This site on the acyl-coenzyme A thioesterase THEM4 mixes acidic loops, exposed aliphatic side chains and accessible backbone. A binder has to cover the greasy parts while replacing the hydrogen bonds to water that the polar parts give up. Ours is a nanobody, and both chains are numbered sequentially, not by an antibody scheme. The structures and binding effects are a prediction model's presumably sensible estimates, and none is measured.

Target: MEPEYKGTDSNCFACGTSNQRGLKLKFALIDDHVEARFVPDKDFEGWDNIVHGGIVSTIIDEAMSHAIFRLDGGSVVTAEMTVRFVKPMLVGKPFVVHGKIDGLKGRLIEASASITDQDGNLIAKGTGRFMRVGIDQKLNFS

Starting nanobody: QVQLQESGGGLVQPGGSLRLSCAASGTFFLDSAQGWYRQAPGKERELVASIFKTGRTLYAESVEGRFTISRDNVKNTLYLQMNSLKPEDTAMYYCRDNRTGSWGQGTQVTVSS

Modelled complex:
């Protein structure tokens, strides 16, 4: 069965289908991780033809939080994130981001993510610590 | 469509054991991950344990070493062996099939002296 890629029915900058200025990432749940395939638009550049590091970080953060949402089901906020930038992400080239849960420690959830190009070269990777929110905020998928 | 039915809950003293079962009907647990979740009164539902297609498992730290998730693909049944039970394990326990997104109706576990 082919995995189903979908965004959220929200104004989220990373995966929201309603955000006209957003990245519009669509994630699929593939066993123990989430995956999105993505071709960055020139509007997201920092230096000419290089995606802004902040945008790379947003993709990493979203992959981790989305993995938590799909596997745990709770809404979380990012408490801490570390990103290592290995290679520049080039505008107009295809990339894949993966995110997964690494640990479930009560209200604290640990996760990691990585971005690779179509040849499998590592572009960036990150780890994060996420806190469950006390208010149940469900995301819609489409 | 998958339909899931949990069983095996009950009242047990601290330190006791229970084995939860989740029987699937309709379709098999083919090439999918499953998980056990729990919800205590006034709390959000939380992931307790997952078992993935690869056989890899993931446990909440609070239950690691005490609970064991397993499945029998012939019987199409998911299990949660719960040892050394504590009062904080008291909750309604649900199983979930990740491919279909289906949930069971739940089985109550109460750990009390």
């Amino acid at each position: 069965m082919e995995p189903e890629y979908k965004g959220t029915d929200s104004n989220c900058f990373a995966c929201g289908t309603s955000n006209q200025r957003g990245l519009k990432l669509k994630f699929a749940l593939i066993d123990d991780h989430v995956e999105a395939r993505f071709v960055p638009d020139k509007d997201f550049e920092g230096w000419d033809n290089i995606v802004h590091g902040g945008i790379v970080s947003t993709i990493i953060d979203e992959a981790m939080s989305h993995a938590i949402f799909r596997l745990d089901g709770g809404s979380v906020v990012t408490a801490e994130m570390t990103v290592r930038f290995v290679k520049p992400m080039l505008v107009g080239k295809p990339f894949v981001v993966h995110g997964k849960i690494d640990g479930l420690k009560g209200r604290l959830i640990e996760a990691s993510a990585s971005i690779t190009d179509q040849d499998g070269n590592l572009i960036a990777k990150g780890t994060g610590r996420f806190m469950r929110v006390g208010i149940d905020q469900k995301l819609n998928f489409s | 469509q998958v339909q899931l039915q949990e069983s095996g809950g009950g009242l047990v003293q601290p330190g006791g054991s229970l084995r939860l079962s989740c029987a699937a009907s309709g379709t098999f647990f083919l090439d999918s991950a499953q998980g056990w979740y729990r919800q205590a009164p006034g709390k959000e539902r939380e992931l307790v344990a997952s078992i993935f297609k690869t056989g890899r498992t993931l446990y909440a730290e609070s239950v690691e070493g005490r609970f064991t998730i397993s499945r029998d693909n012939v019987k199409n049944t998911l299990y949660l062996q719960m040892n050394s039970l504590k009062p904080e394990d008291t909750a309604m326990y649900y199983c979930r099939d990740n491919r279909t997104g289906s949930w069971g109706q739940g089985t109550q576990v109460t750990v009390s002296s």

At the start, CDR2 meets the target's Asp31–Asp32 loop through Phe52, Lys53 and Arg56, while Leu58 covers target Ile101 and Leu104. From the framework, Tyr37 hydrogen-bonds to the backbone of target Leu71, Leu47 rests on target Asp72 and Leu104, and Glu61 pairs backbones with Leu104. Each trial modifies the parent, meaning the best design so far.

## Trial 1: Positions 52, 53 and 59

Phe52Val + Lys53Tyr + Tyr59Gln is expected to be a much weaker binder. In the parent, Phe52 lies against target Asp31 and Asp32, and Lys53 hydrogen-bonds to Asp31 through its backbone. The variant cannot be placed reliably, though valine plausibly covers too little of that loop.

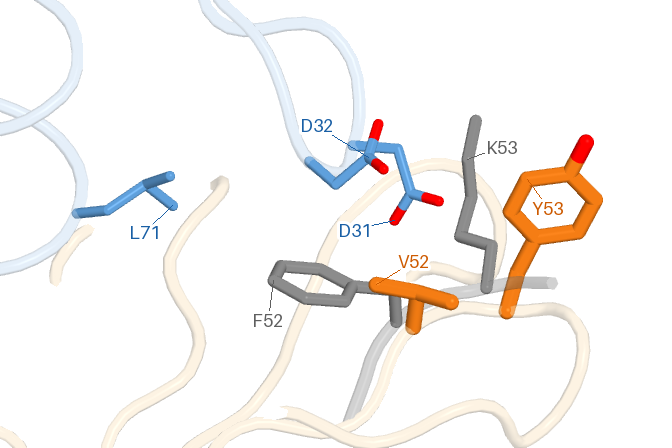
Phe52Val + Lys53Tyr overlaid on the parent's pose, with old side chains gray, new ones orange, and target Asp31, Asp32 and Leu71 blue. In every panel, a dashed line is a polar contact in that particular model; the text goes by what most predictions agree on, which may be fewer bonds.

## Trial 2: Two arginines

With Arg56His + Arg96Tyr, the modelled interaction gets much weaker. No dependable pose emerges, but histidine, shorter and mostly neutral, is unlikely to preserve the salt bridge from Arg56 to target Asp32. The parent's Arg96 only grazes target Arg70.

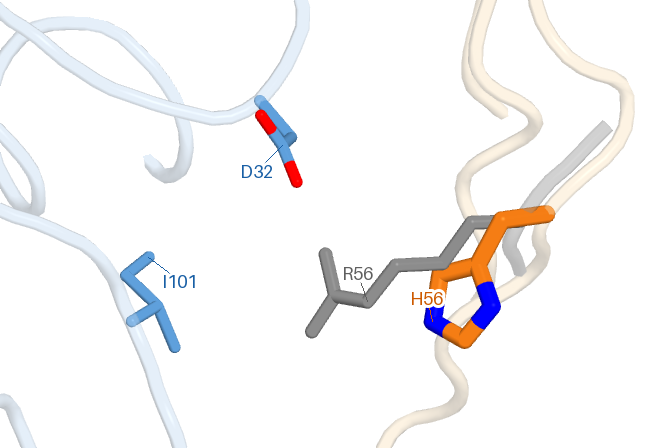
Arg56His overlaid on the parent's pose, near target Asp32 and Ile101.

## Trial 3: Two tyrosines and an aspartate

Phe52Tyr + Leu58Tyr + Asn98Asp greatly weakens the modelled interaction, leaving the pose uncertain. Tyrosine may be too bulky where Leu58 meets target Ile101 and Leu104, and aspartate brings charge to a position beside target Leu29 and Leu71. The individual effects cannot be separated.

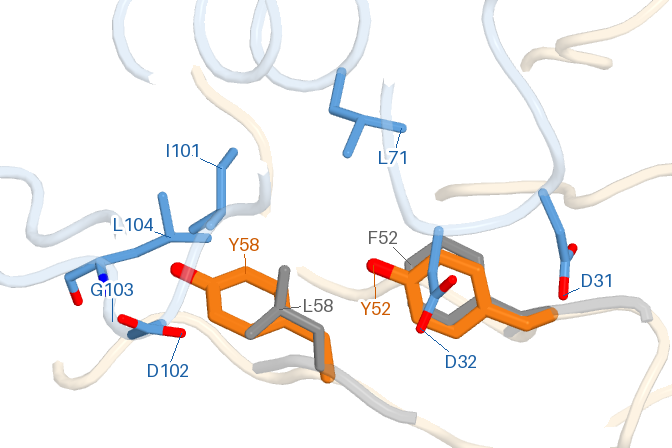
Phe52Tyr + Leu58Tyr on the parent's pose, with target Asp31, Asp32, Ile101 and Leu104.

## Trial 4: All three CDRs

Ala33Tyr + Phe52His + Arg96Asp should also be a much weaker binder, by prediction. Without a trustworthy pose, we can only infer that a ring replacing Ala33 crowds target Asp31, or that histidine covers the acidic loop less well than Phe52.

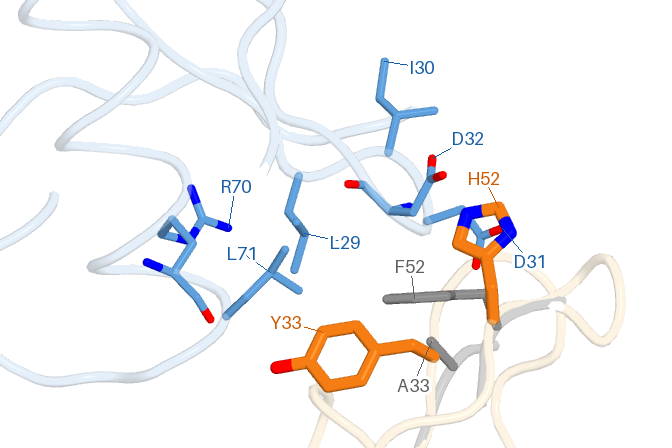
Ala33Tyr + Phe52His on the parent's pose, with target Asp31, Asp32 and Leu71.

## Trial 5: Positions 28 and 98

Phe28Asn + Asn98Ile is expected to be a stronger binder and becomes the parent. Where Asn98 only brushes target Leu29 and Leu71, isoleucine settles against Leu71. This hydrophobic pairing is the likelier explanation, since position 28 has no lasting target contact either way, but neither substitution is tested alone.

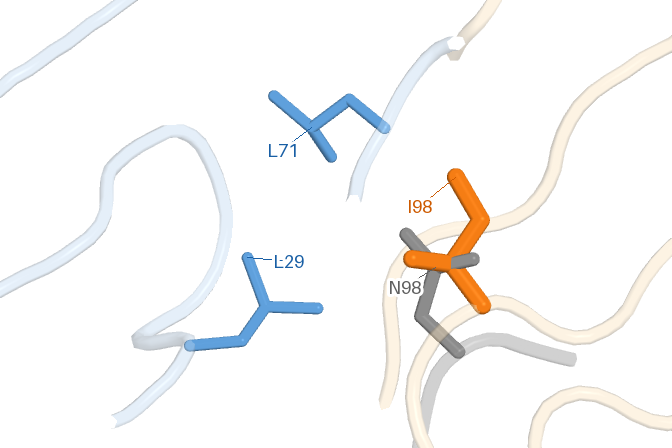
Asn98Ile beside target Leu29 and Leu71.

## Trial 6: Positions 30, 32 and 54

The modelled interaction gets stronger with Leu30Ala + Ser32Asn + Thr54Ser, and all three carry forward. Thr54 hardly reaches target Asp31, whereas serine hydrogen-bonds to it through both backbone and side chain, perhaps because dropping the methyl allows a closer approach. Binder positions 30 and 32 stay off the target.

Arg56 also gains a bond to the backbone of target Ile101, though it nears the like charge of target Lys100. Leu47 loses a backbone bond to target Asp72, and Lys53 its packing on Asp31.

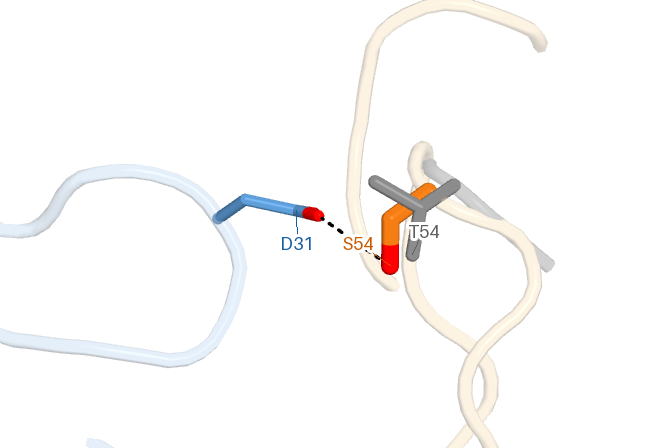
Thr54Ser beside target Asp31.

## Trial 7: Across CDR2

Phe52Thr + Ser54Leu + Leu58Phe makes the modelled interaction much weaker, with no reliable placement. Leucine has no hydroxyl to offer target Asp31, and threonine probably cannot span target Asp31, Asp32 and Leu71 as Phe52 does.

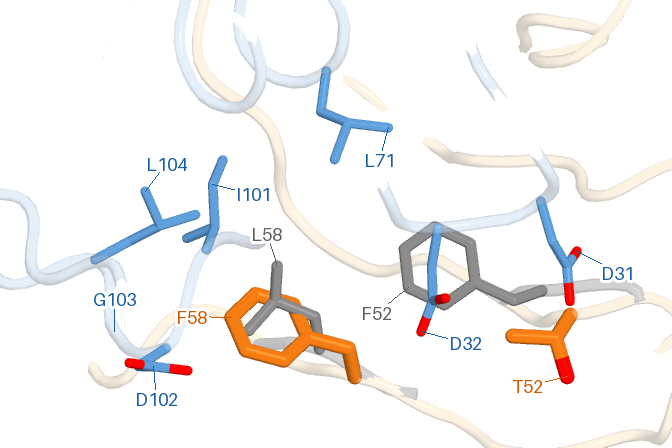
Phe52Thr + Leu58Phe with target Asp31, Asp32, Leu71, Ile101 and Leu104.

## Trial 8: Positions 52, 56 and 98

A much weaker binder is expected from Phe52His + Arg56Tyr + Ile98Leu. Its pose is unresolved, but tyrosine cannot form the salt bridge to target Asp32. Whether leucine could replace Ile98 against target Leu71 remains open.

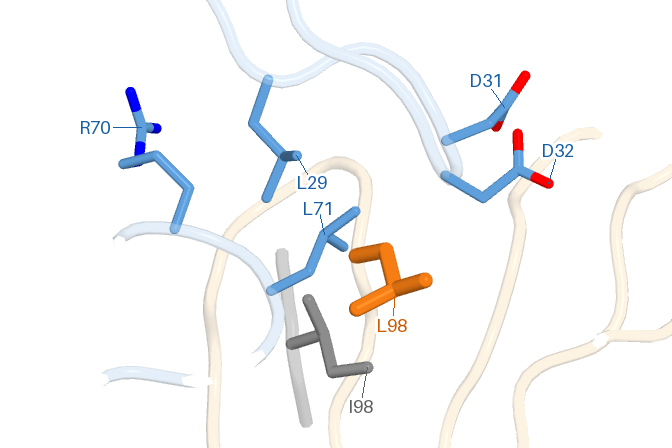
Ile98Leu with target Leu29, Arg70 and Leu71.

## Trial 9: A glycine and a charge reversal

With Tyr59Gly + Arg96Glu, the modelled interaction gets far weaker. In this parent, Arg96 donates hydrogen bonds to the backbone of target Arg70 and Leu71. Glutamate cannot donate to carbonyls and loses contact. The pose shifts, and Arg56 releases target Ile101. Position 59 still skims target Leu104, although glycine may loosen the binder's strand.

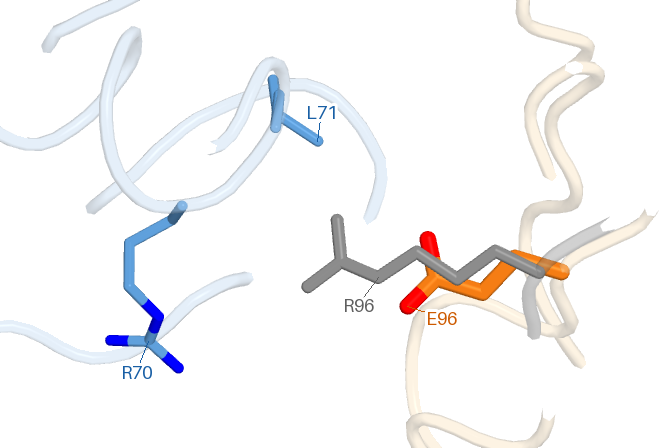
Arg96Glu beside target Arg70 and Leu71.

## Trial 10: Positions 52, 99 and 101

Phe52Tyr + Arg99Asn + Gly101Met strengthens the modelled interaction, giving a new parent. Tyr52 keeps a ring against target Asp31 and Asp32 but leaves Leu71. Position 99 moves from target Met1 to Leu29, and binder Met101 has no persistent contact.

Tyr37 and Arg96 now both hydrogen-bond to the backbone of target Asp72, with Arg96 giving up Leu71, and Arg56 is no longer close to target Lys100. This rearrangement may explain the gain, but no single substitution can be credited.

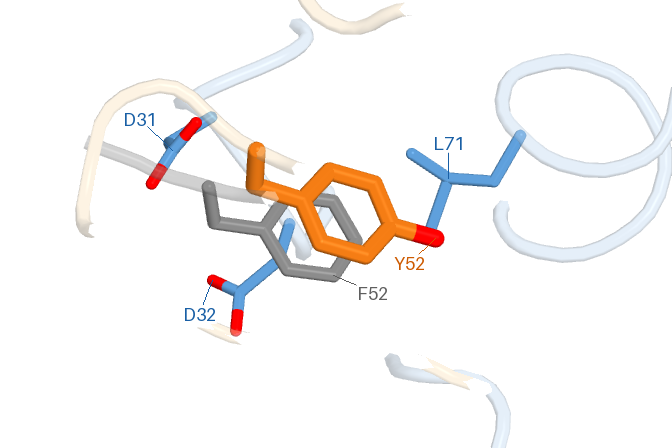
Phe52Tyr with target Asp31, Asp32 and Leu71.

## Trial 11: Positions 58 and 99

Leu58Glu + Asn99Tyr is expected to bind much more weakly and finds no convincing pose. A carboxylate would be costly to bury against target Ile101 and Leu104, and tyrosine may not fit where Asn99 meets target Leu29.

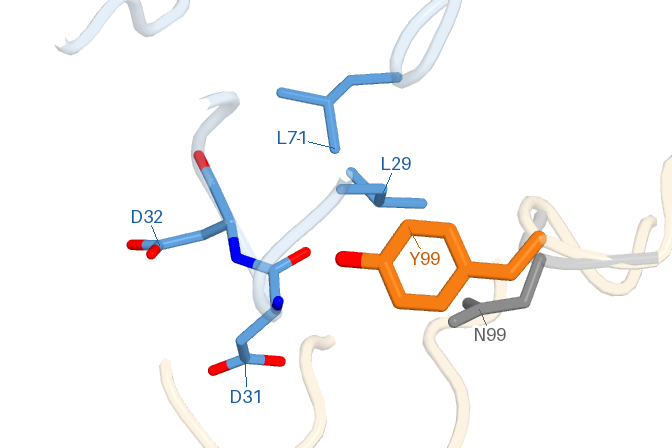
Asn99Tyr on the parent's pose, with target Leu29, Asp31 and Leu71.

## Trial 12: Positions 52, 53 and 58

For Tyr52Phe + Lys53Tyr + Leu58Ile, the modelled interaction is much weaker. Yet Phe52 regains target Leu71, Tyr53 keeps the backbone bond to target Asp31, and Ile58 still covers target Ile101 and Leu104. Tyr37 and Arg96 trade their bonds to the target's Asp72 backbone for other contacts, which may contribute but hardly explains so large a drop.

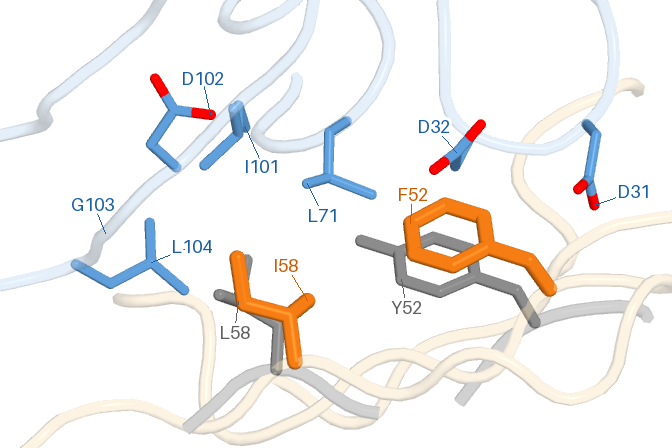
Tyr52Phe + Leu58Ile with target Asp31, Asp32, Leu71, Ile101 and Leu104.

## Trial 13: Positions 59 and 96

Tyr59His + Arg96Tyr is expected to be a weaker binder. His59 remains peripheral, while Tyr96 lies against target Leu71 and Asp72 and bonds to the Leu71 backbone. Tyr37 switches to the Asp72 side chain, and binder Arg45 reaches target Ile135. The added packing apparently does not repay the lost bonds to the Asp72 backbone.

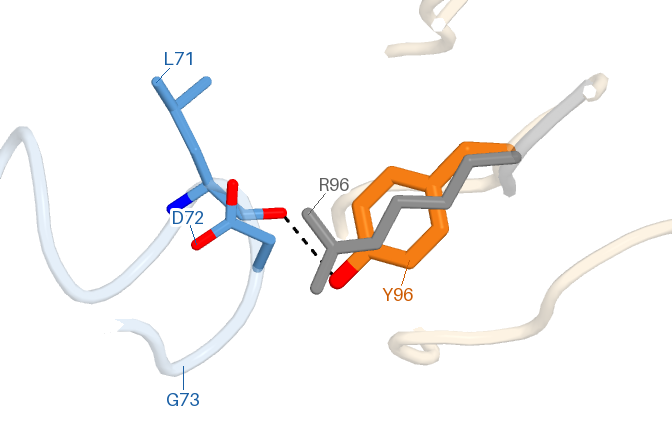
Arg96Tyr beside target Leu71, Asp72 and Gly73.

## Trial 14: Positions 52, 53 and 98

The modelled interaction gets weaker with Tyr52Phe + Lys53Arg + Ile98Phe. Arg53 keeps the backbone bond to target Asp31, and Phe98 still meets target Leu71. However, Tyr37 and Arg96 lose the target's Asp72 backbone, and Arg56 again approaches target Lys100. Both reversions to Phe52 lose those bonds, suggesting that Tyr52 supports them indirectly.

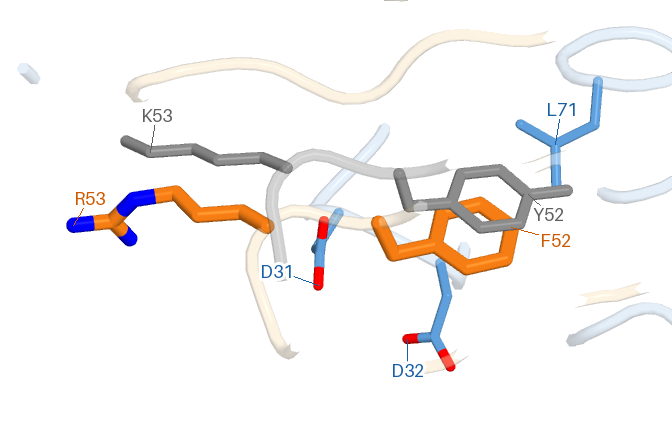
Tyr52Phe + Lys53Arg with target Asp31, Asp32 and Leu71.

## Trial 15: Two aromatic rings

Lys53Tyr + Asn99Trp is predicted to be a far weaker binder, and its placement is doubtful. Removing a positive charge beside target Asp31 may hurt, as may forcing an indole against target Leu29.

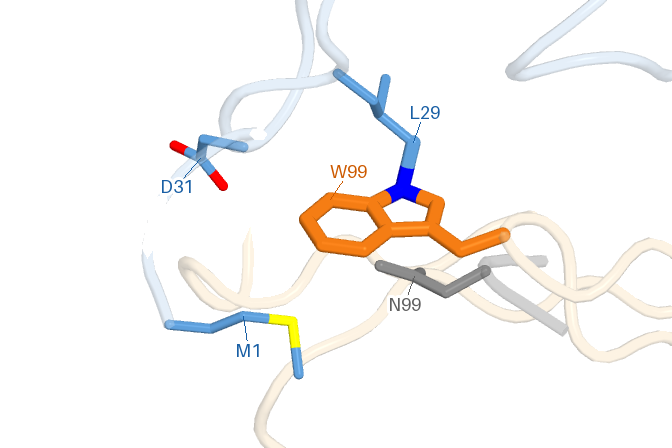
Asn99Trp with target Met1, Leu29 and Asp31.

## Trial 16: Two histidines

Tyr52His + Leu58His sharply weakens the modelled interaction. His52 adds a hydrogen bond to the backbone of target Asp31, and His58 one to target Asp32. But His58 abandons target Ile101 and Leu104, and the bonds to the target's Asp72 backbone disappear. The new polar contacts seem poor compensation.

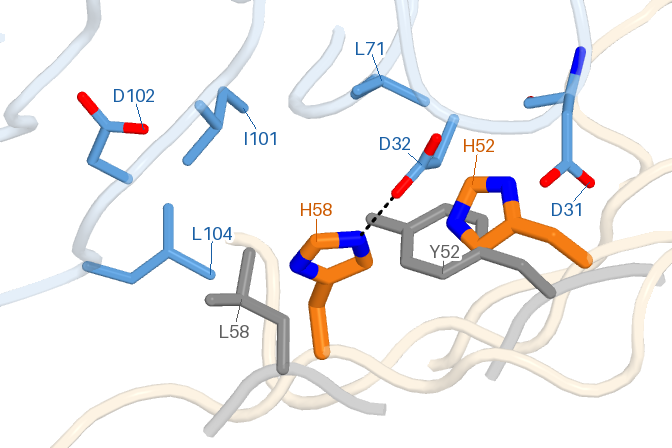
Tyr52His + Leu58His with target Asp31, Asp32, Ile101 and Leu104.

## Trial 17: Positions 52, 58 and 59

Tyr52Asp + Leu58Asn + Tyr59Arg is expected to be a much weaker binder. No credible pose results, but aspartate would presumably repel target Asp31 and Asp32, and asparagine is a poor match for target Ile101 and Leu104.

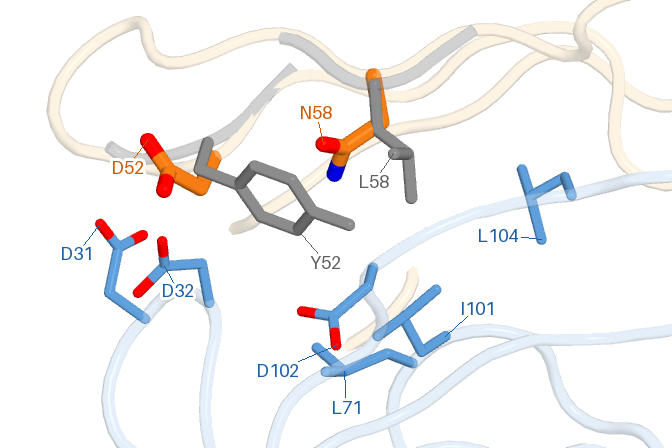
Tyr52Asp + Leu58Asn on the parent's pose, with target Asp31, Asp32, Ile101 and Leu104.

## What the target wants

The best design is that of trial 10, which also carries the substitutions of trials 5 and 6. It has a confidently modelled interface and is expected to be a much stronger binder than the start.

Final nanobody: QVQLQESGGGLVQPGGSLRLSCAASGTNFADNAQGWYRQAPGKERELVASIYKSGRTLYAESVEGRFTISRDNVKNTLYLQMNSLKPEDTAMYYCRDINTMSWGQGTQVTVSS

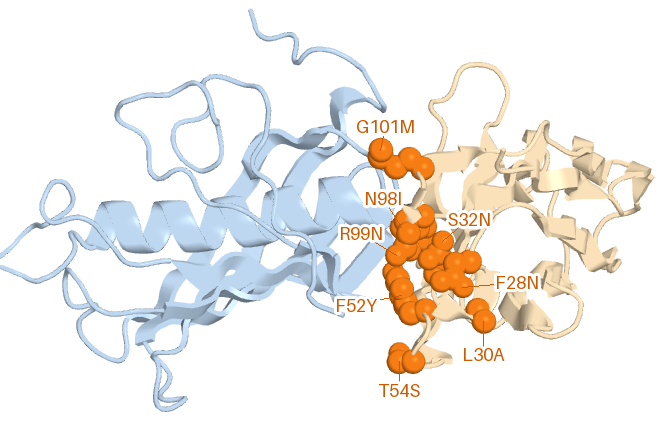
The final complex, with the target pale blue, the binder pale orange and side chains that differ from the start as orange spheres.

At the target's Asp31–Asp32 loop, the predictions favor an aromatic ring at binder position 52, preferably tyrosine, a small hydroxyl at 54 and a salt-bridging arginine at 56, alongside the backbone bond from Lys53. Aliphatic side chains suit the hydrophobic patches: Leu58 on target Ile101 and Leu104, Leu47 on target Leu104, and Ile98 on target Leu71. Tyr37 and Arg96 supply donors to the target's Asp72 backbone, Glu61 pairs backbones with target Leu104, and a compact Asn99 lies against target Leu29.

The predictions disfavor variants that replace Leu58 or Arg56, put acids at 52 or 96, or add large rings at 53 or 99. Because every substitution comes with others, these preferences remain inferences from combinations.